Engineer: The target is an endoribonuclease from Gammaproteobacteria: MSSHLVMQNIEALTSPGGHYSHVVTANNMSFISGLLPLDKNGVPLTDKPIEFQINQVLENLNACLIGIKAQKTDIAQVKMYITDINEWPVVNELYAKWIGEHKPARLVAGVKELHFGSKIEIEAMVIKEQTL

The starting design is a 94-residue minibinder: SNYRSYRVKEALFDSLAEDGVLLKNIEVAVDKKKGYGLFDLEDIEVDGKIYNANLVAVAYEDELTLYLSFEAKDGEGQFFAINTIPLKDVELLN

Predicted complex (target, then binder):
């Protein structure tokens, strides 16, 4: 039985710790699950300041892009959840350096808490060019 | 000054790249208040392909952590890699 959804885990990341896939793809659209600041061994960087946590999340996002053969410029939407809204300027500056001139749709919202005591979590939607 | 400047003699970035990327004699300036600095590096060559390279340097406790982002000039490929160096192993320039 065929599914129009392709569910995929990214080998460079630690396995999902719950009932989800790293990425779900329908045609040329991919939905990337919320990424937490976990290193390659699944160890959370929650004892580190925000700079370490966002850069680890961005590394994890890059691994997802590589795994689905997409580029940063294929990112259509980024949603960022942070536990301290006062860290918005640092988050914005480091994200902007990472994404370069590409400006996808974006949300930054303050939340009460994130899993493992993380300071940041990012989810993304990717749309690749159709090859018809 | 508002910056603490360091020279990193060598930094190997072996995450995600087949043979890693070795950078030499990188000078970084870290904002004393923010604890980090942002840099555009000279283009780098990996396996015969040329990449634009960007660096974020974070000084925290006794370590300098470097986050390298590099993207192919032809738009087909990107990497993000990390290297952490004890501050005792870098040269303070000011």
């Amino acid at each position: 039985m065929s599914s129009h959804l392709v569910m995929q885990n990214i080998e460079a990341l630690t396995s999902p710790g719950g009932h989800y896939s790293h990425v779900v793809t329908a045609n040329n659209m991919s939905f990337i699950s919320g990424l937490l600041p976990l290193d390659k061994n699944g160890v959370p960087l929650t004892d580190k300041p925000i700079e370490f946590q966002i850069n680890q999340v961005l590394e994890n996002l890059n691994a997802c892009l590589i795994g689905i053969k997409a580029q940063k410029t294929d990112i259509a939407q980024v949603k960022m959840y942070i536990t301290d809204i006062n860290e918005w300027p640092v988050v914005n500056e480091l994200y902007a350096k990472w994404i370069g001139e590409h400006k996808p749709a974006r949300l930054v919202a303050g939340v009460k808490e994130l899993h493992f005591g993380s300071k940041i979590e990012i989810e993304a939607m990717v749309i690749k060019e159709q090859t018809l | 000054s508002n910056y603490r400047s360091y020279r990193v003699k060598e930094a190997l970035f072996d995450s995600l790249a087949e043979d890693g990327v070795l950078l030499k004699n990188i000078e970084v300036a870290v904002d004393k208040k923010k604890g980090y600095g942002l840099f555009d590096l000279e283009d780098i060559e990996v396996d015969g392909k040329i990449y634009n390279a960007n660096l974020v340097a974070v000084a925290y406790e006794d370590e300098l952590t470097l986050y390298l982002s590099f993207e192919a000039k032809d738009g087909e490929g990107q990497f993000f890699a990390i290297n952490t160096i004890p501050l005792k192993d870098v040269e303070l320039l000011n």

Where do they meet?

Analyst: The binder lays its strands across a mostly helical site. Its hydrophobic side chains cover target F52, L94 and W98, while charged ones pair with target K72, E93 and K97. All structures and outcomes here are computed, and none is confirmed by experiment.

Engineer: The first step is K34Y, in a binder loop. What happens?

Analyst: Predicted affinity falls sharply. Binder K34 forms a salt bridge with target E93, which neutral tyrosine cannot keep. That may be the cost, but the variant has no reliable placement on the target to inspect.

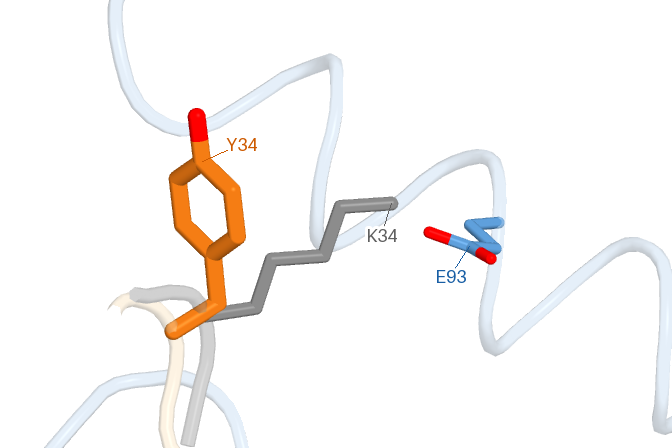
K34Y beside target E93, with the old side chain gray, the new one orange and target residues blue. Only one of the repeated predictions is pictured each time, with dashes for its possible hydrogen bonds; the text follows the consensus of the predictions, so the two can differ.

Engineer: What about D40H, on strand 4?

Analyst: It ranks far worse than the start. Binder D40 pairs with target K97, and histidine removes the negative charge that suits that lysine. This is a plausible cause, though the new binding position is uncertain.

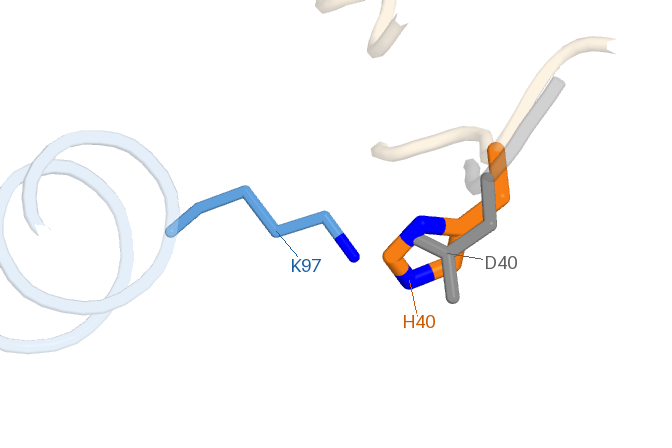
D40H beside target K97.

Engineer: And V58M on strand 5, with Q78V on strand 7?

Analyst: The pair is computed to be unfavorable. Methionine rests against target E51 and F52, as valine does. Binder position 78 trades a hydrogen bond to the target A70 backbone for packing against target N62. Either the added bulk or the lost bond could be responsible.

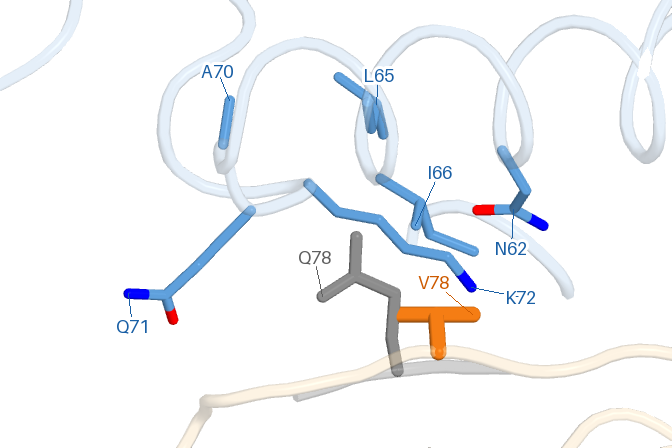
Q78V among target N62, I66, A70 and K72.

Engineer: How does E71Y on strand 6 fare, with G75S in a loop?

Analyst: A large predicted loss, so the start remains the running best. Binder E71 has a salt bridge to target K72, while binder G75 only grazes target Q71. Tyrosine replaces charge with bulk and serine restricts the loop, but no dependable complex emerges to show which matters.

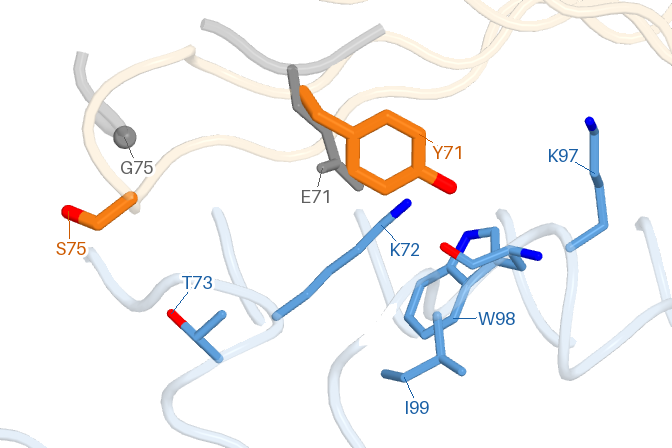
E71Y and G75S laid onto the earlier pose, near target K72, K97 and W98.

Engineer: What does E71Q do alone?

Analyst: It ranks better and becomes the running best. The salt bridge gives way to light contact with target Q71 and K72, and binder Q78 now leans on that lysine. Glutamine keeps glutamate's size and stays polar, so a negative charge seems unnecessary here.

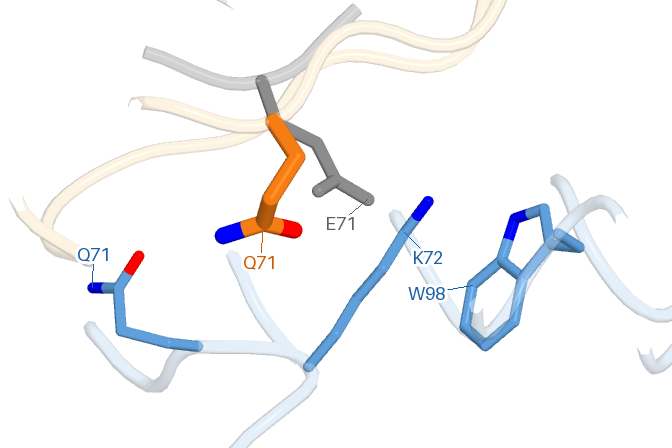
Binder E71Q with target Q71, K72 and W98.

Engineer: From there, what about L55E on strand 5, with Q78V?

Analyst: Predicted affinity drops steeply. Binder L55 hardly reaches target K97, whereas binder Q78 bonds to the target A70 backbone and contacts target K72. Valine cannot make that side-chain bond, and glutamate might disturb the binder's fold. Both remain guesses, because the variant cannot be placed confidently.

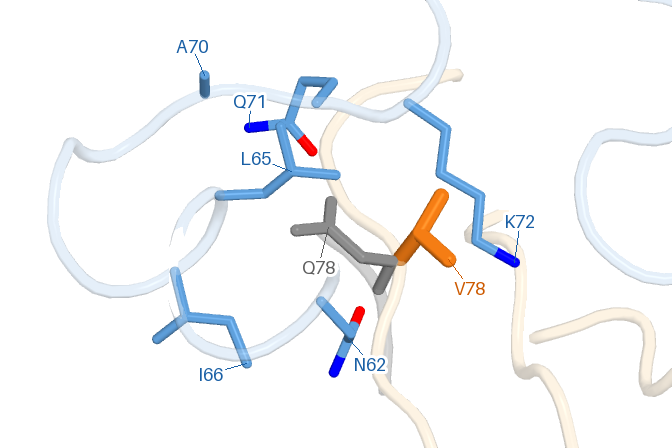
Q78V laid onto the earlier pose, near target N62, A70 and K72.

Engineer: Next come Y67R on strand 6 and E76W in a loop.

Analyst: They are computed to be strongly unfavorable. Binder Y67 lies against target N55, and binder E76 just brushes target Q71. Arginine may suit the partly hydrophobic surroundings poorly, but two substitutions and an uncertain pose leave the cause open.

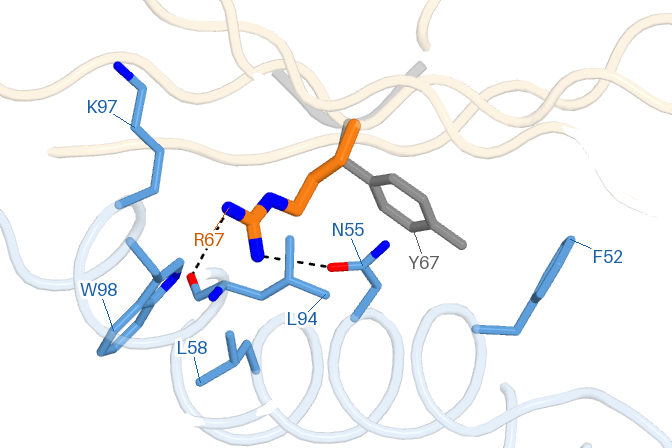
Y67R among target F52, N55, L58, L94 and W98.

Engineer: And Y67F, with I82K on strand 7?

Analyst: Predicted affinity rises greatly, and both are carried forward. Phenylalanine keeps the contact with target N55 and adds target F52. At binder position 82, packing against target E59 gives way to a hydrogen bond with target Q56, and lysine plausibly suits this polar, acidic patch better than isoleucine. Binder Q78 also reaches target L65. This step alone cannot divide the credit.

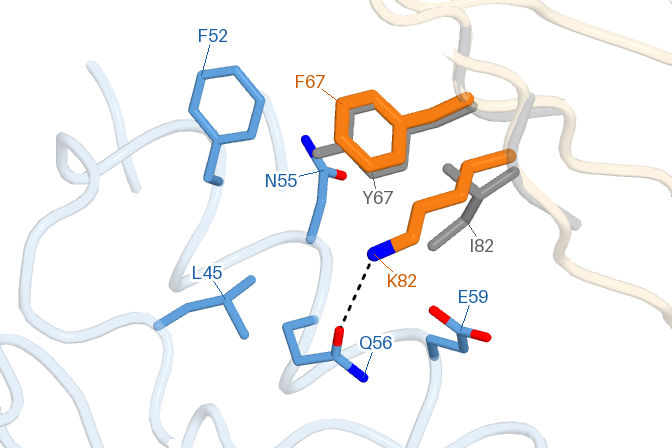
Y67F and I82K with target F52, N55, Q56 and E59.

Engineer: What does F79L do, on strand 7?

Analyst: The ranking is essentially unchanged, so the binder keeps F79. Either side chain only skims target N62. A backbone hydrogen bond appears between binder F39 and target K97, without evident benefit.

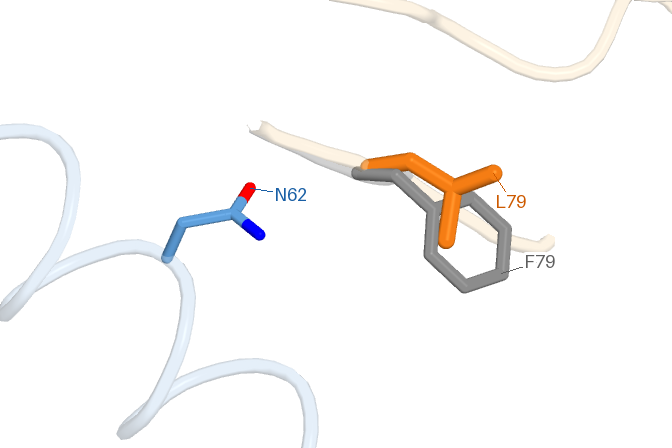
F79L beside target N62.

Engineer: How about Y36F on strand 4, with G77N in a loop?

Analyst: That ranks worse. The ring still covers target E51, V90, E93 and L94, but without the hydroxyl it loses its hydrogen bond to E93. The backbone bond from binder position 77 to target Q71 also goes, as does binder Q78's contact with target K72. Any of these could contribute.

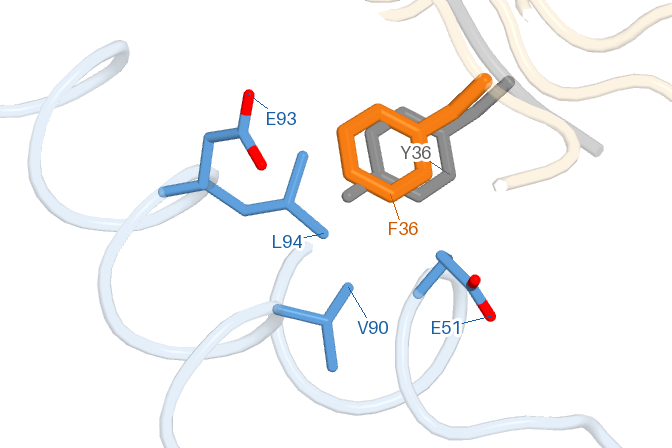
Y36F against target E51, V90, E93 and L94.

Engineer: The next step pairs A17L in a loop with L22D on strand 3.

Analyst: It brings a predicted gain and becomes the running best. Where alanine has no lasting contact, leucine settles against target A12, A63 and I66, a hydrophobic patch. Binder position 22 makes no stable contact either way, so leucine is the likelier contributor, though it is not isolated. Among other shifts, binder S69 bonds to target W98 and binder K82 meets target E59, while binder Q78 leaves target L65 and K72.

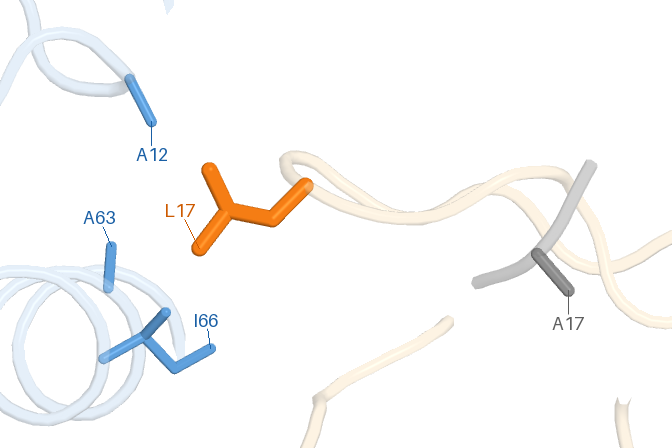
A17L near target A12, A63 and I66, with the old binder laid onto the new pose.

Engineer: What about V58M with the loop substitution E76R?

Analyst: Predicted affinity falls. Binder position 58 still touches target E51 and F52, and position 76 remains marginal to target Q71. Binder S69 loses its bond to target W98, while binder Q78 gains one to the target K72 backbone. These contacts do not clearly explain the loss, although both pairs containing V58M rank worse.

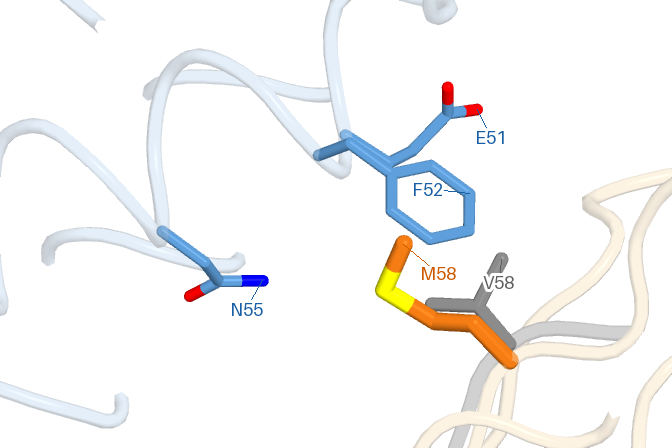
V58M beside target E51, F52 and N55.

Engineer: And F67Y, restoring the tyrosine?

Analyst: It ranks about level, and the binder keeps F67. Tyrosine holds target N55 but loses target F52, and binder S69 and Q78 shift bonds as in the previous step. The hydroxyl seems to matter little, which suggests that I82K supplies much of the earlier predicted gain, though the background now differs.

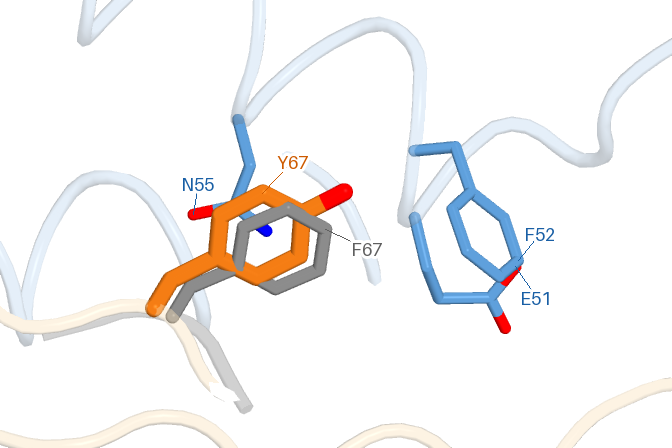
F67Y beside target E51, F52 and N55.

Engineer: How does Y36F fare with Y60D, on strand 5?

Analyst: The predicted loss is large. Binder position 36 again gives up its bond to target E93. Binder Y60 covers target P49 and F52, whereas aspartate scarcely reaches F52, and binder G77 loses its bond to target Q71. A short, charged side chain probably serves that nonpolar surface badly, but its share cannot be separated.

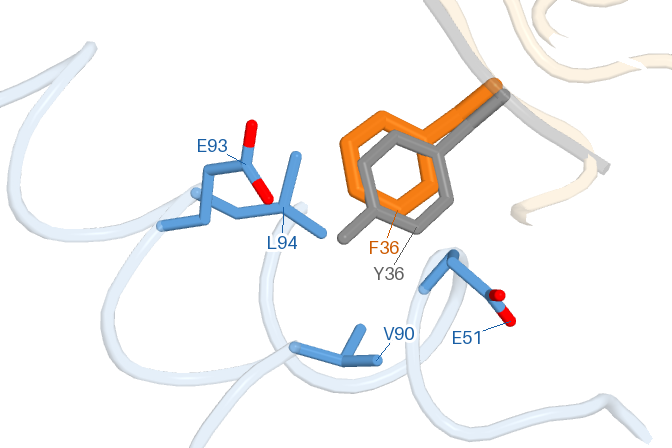
Y36F with target E51, V90, E93 and L94.

Engineer: What does N54W do, on strand 5?

Analyst: It ranks far worse. Asparagine lies against target K97 and hydrogen bonds to its backbone. Tryptophan touches target K97 and W98 but forfeits the bond. Binder Q78 and F79 gain contacts, yet binder L16 leaves target K40 and E59, and binder L17 leaves target A12. The bulky ring may shift how the whole binder sits.

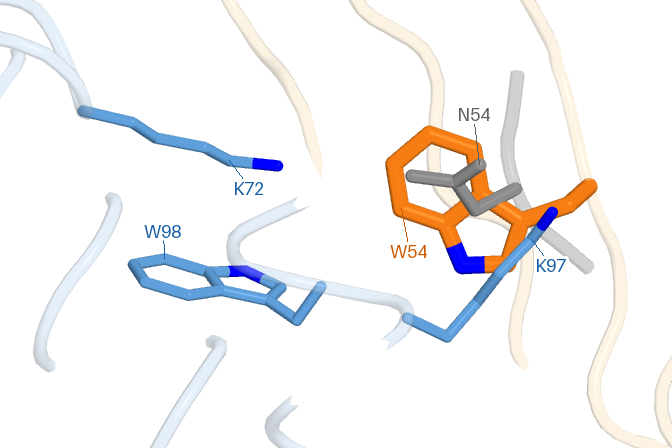
N54W near target K72, K97 and W98.

Engineer: And V58H, with T65V on strand 6?

Analyst: These are computed to be highly unfavorable. Both original residues touch target F52, and binder V58 also meets target E51. A larger, polar histidine may fit poorly, or threonine's hydroxyl may be missed. The predicted arrangement is too uncertain to say.

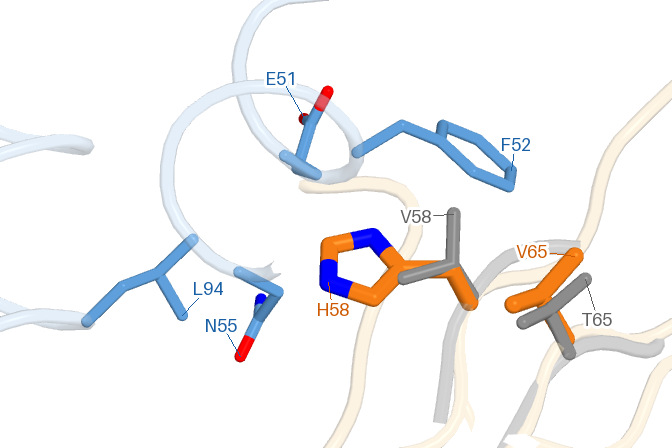
V58H and T65V laid onto the earlier pose, near target E51, F52, N55 and L94.

Engineer: Which design is best overall?

Analyst: The one carrying A17L, L22D, Y67F, E71Q and I82K, which ranks far better than the start and has a confidently predicted interface: SNYRSYRVKEALFDSLLEDGVDLKNIEVAVDKKKGYGLFDLEDIEVDGKIYNANLVAVAYEDELTLFLSFQAKDGEGQFFAKNTIPLKDVELLN

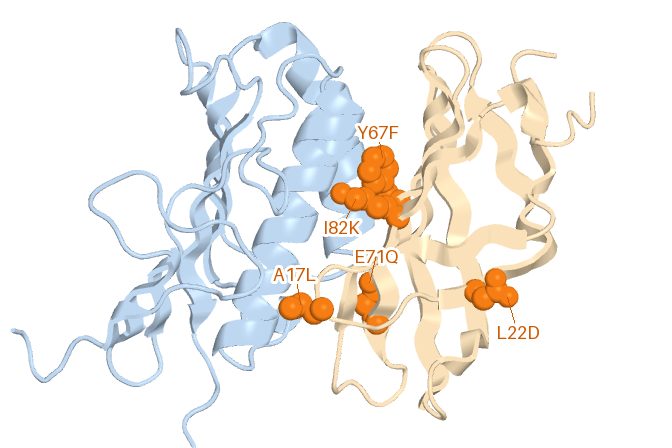
The final complex, with the target pale blue, the binder pale orange and side chains that differ from the start as orange spheres.

Engineer: So what does this target want from a binder?

Analyst: The predictions favor hydrophobic cover bordered by polar partners. Binder Y36 covers target V90 and L94 while bonding to E93. Around target F52, the binder presents compact V58 and T65, aromatic Y60, and phenylalanine or tyrosine at 67. Binder F80, never varied, lies against target L58 and W98, and leucine at binder 17 extends the cover to target A12, A63 and I66.

At the borders, they favor binder lysines at 34 for target E93 and at 82 for target Q56 and E59. Target K97 is best served by binder D40 and N54, and target K72 by neutral glutamine at binder 71.

They disfavor giving up the charges at binder 34 and 40, or putting a large ring at 54. Less certainly, since the evidence comes from paired substitutions, they also argue against larger side chains at binder 58, aspartate at 60, arginine at 67, and losing the hydrogen bonds at 36, 77 and 78.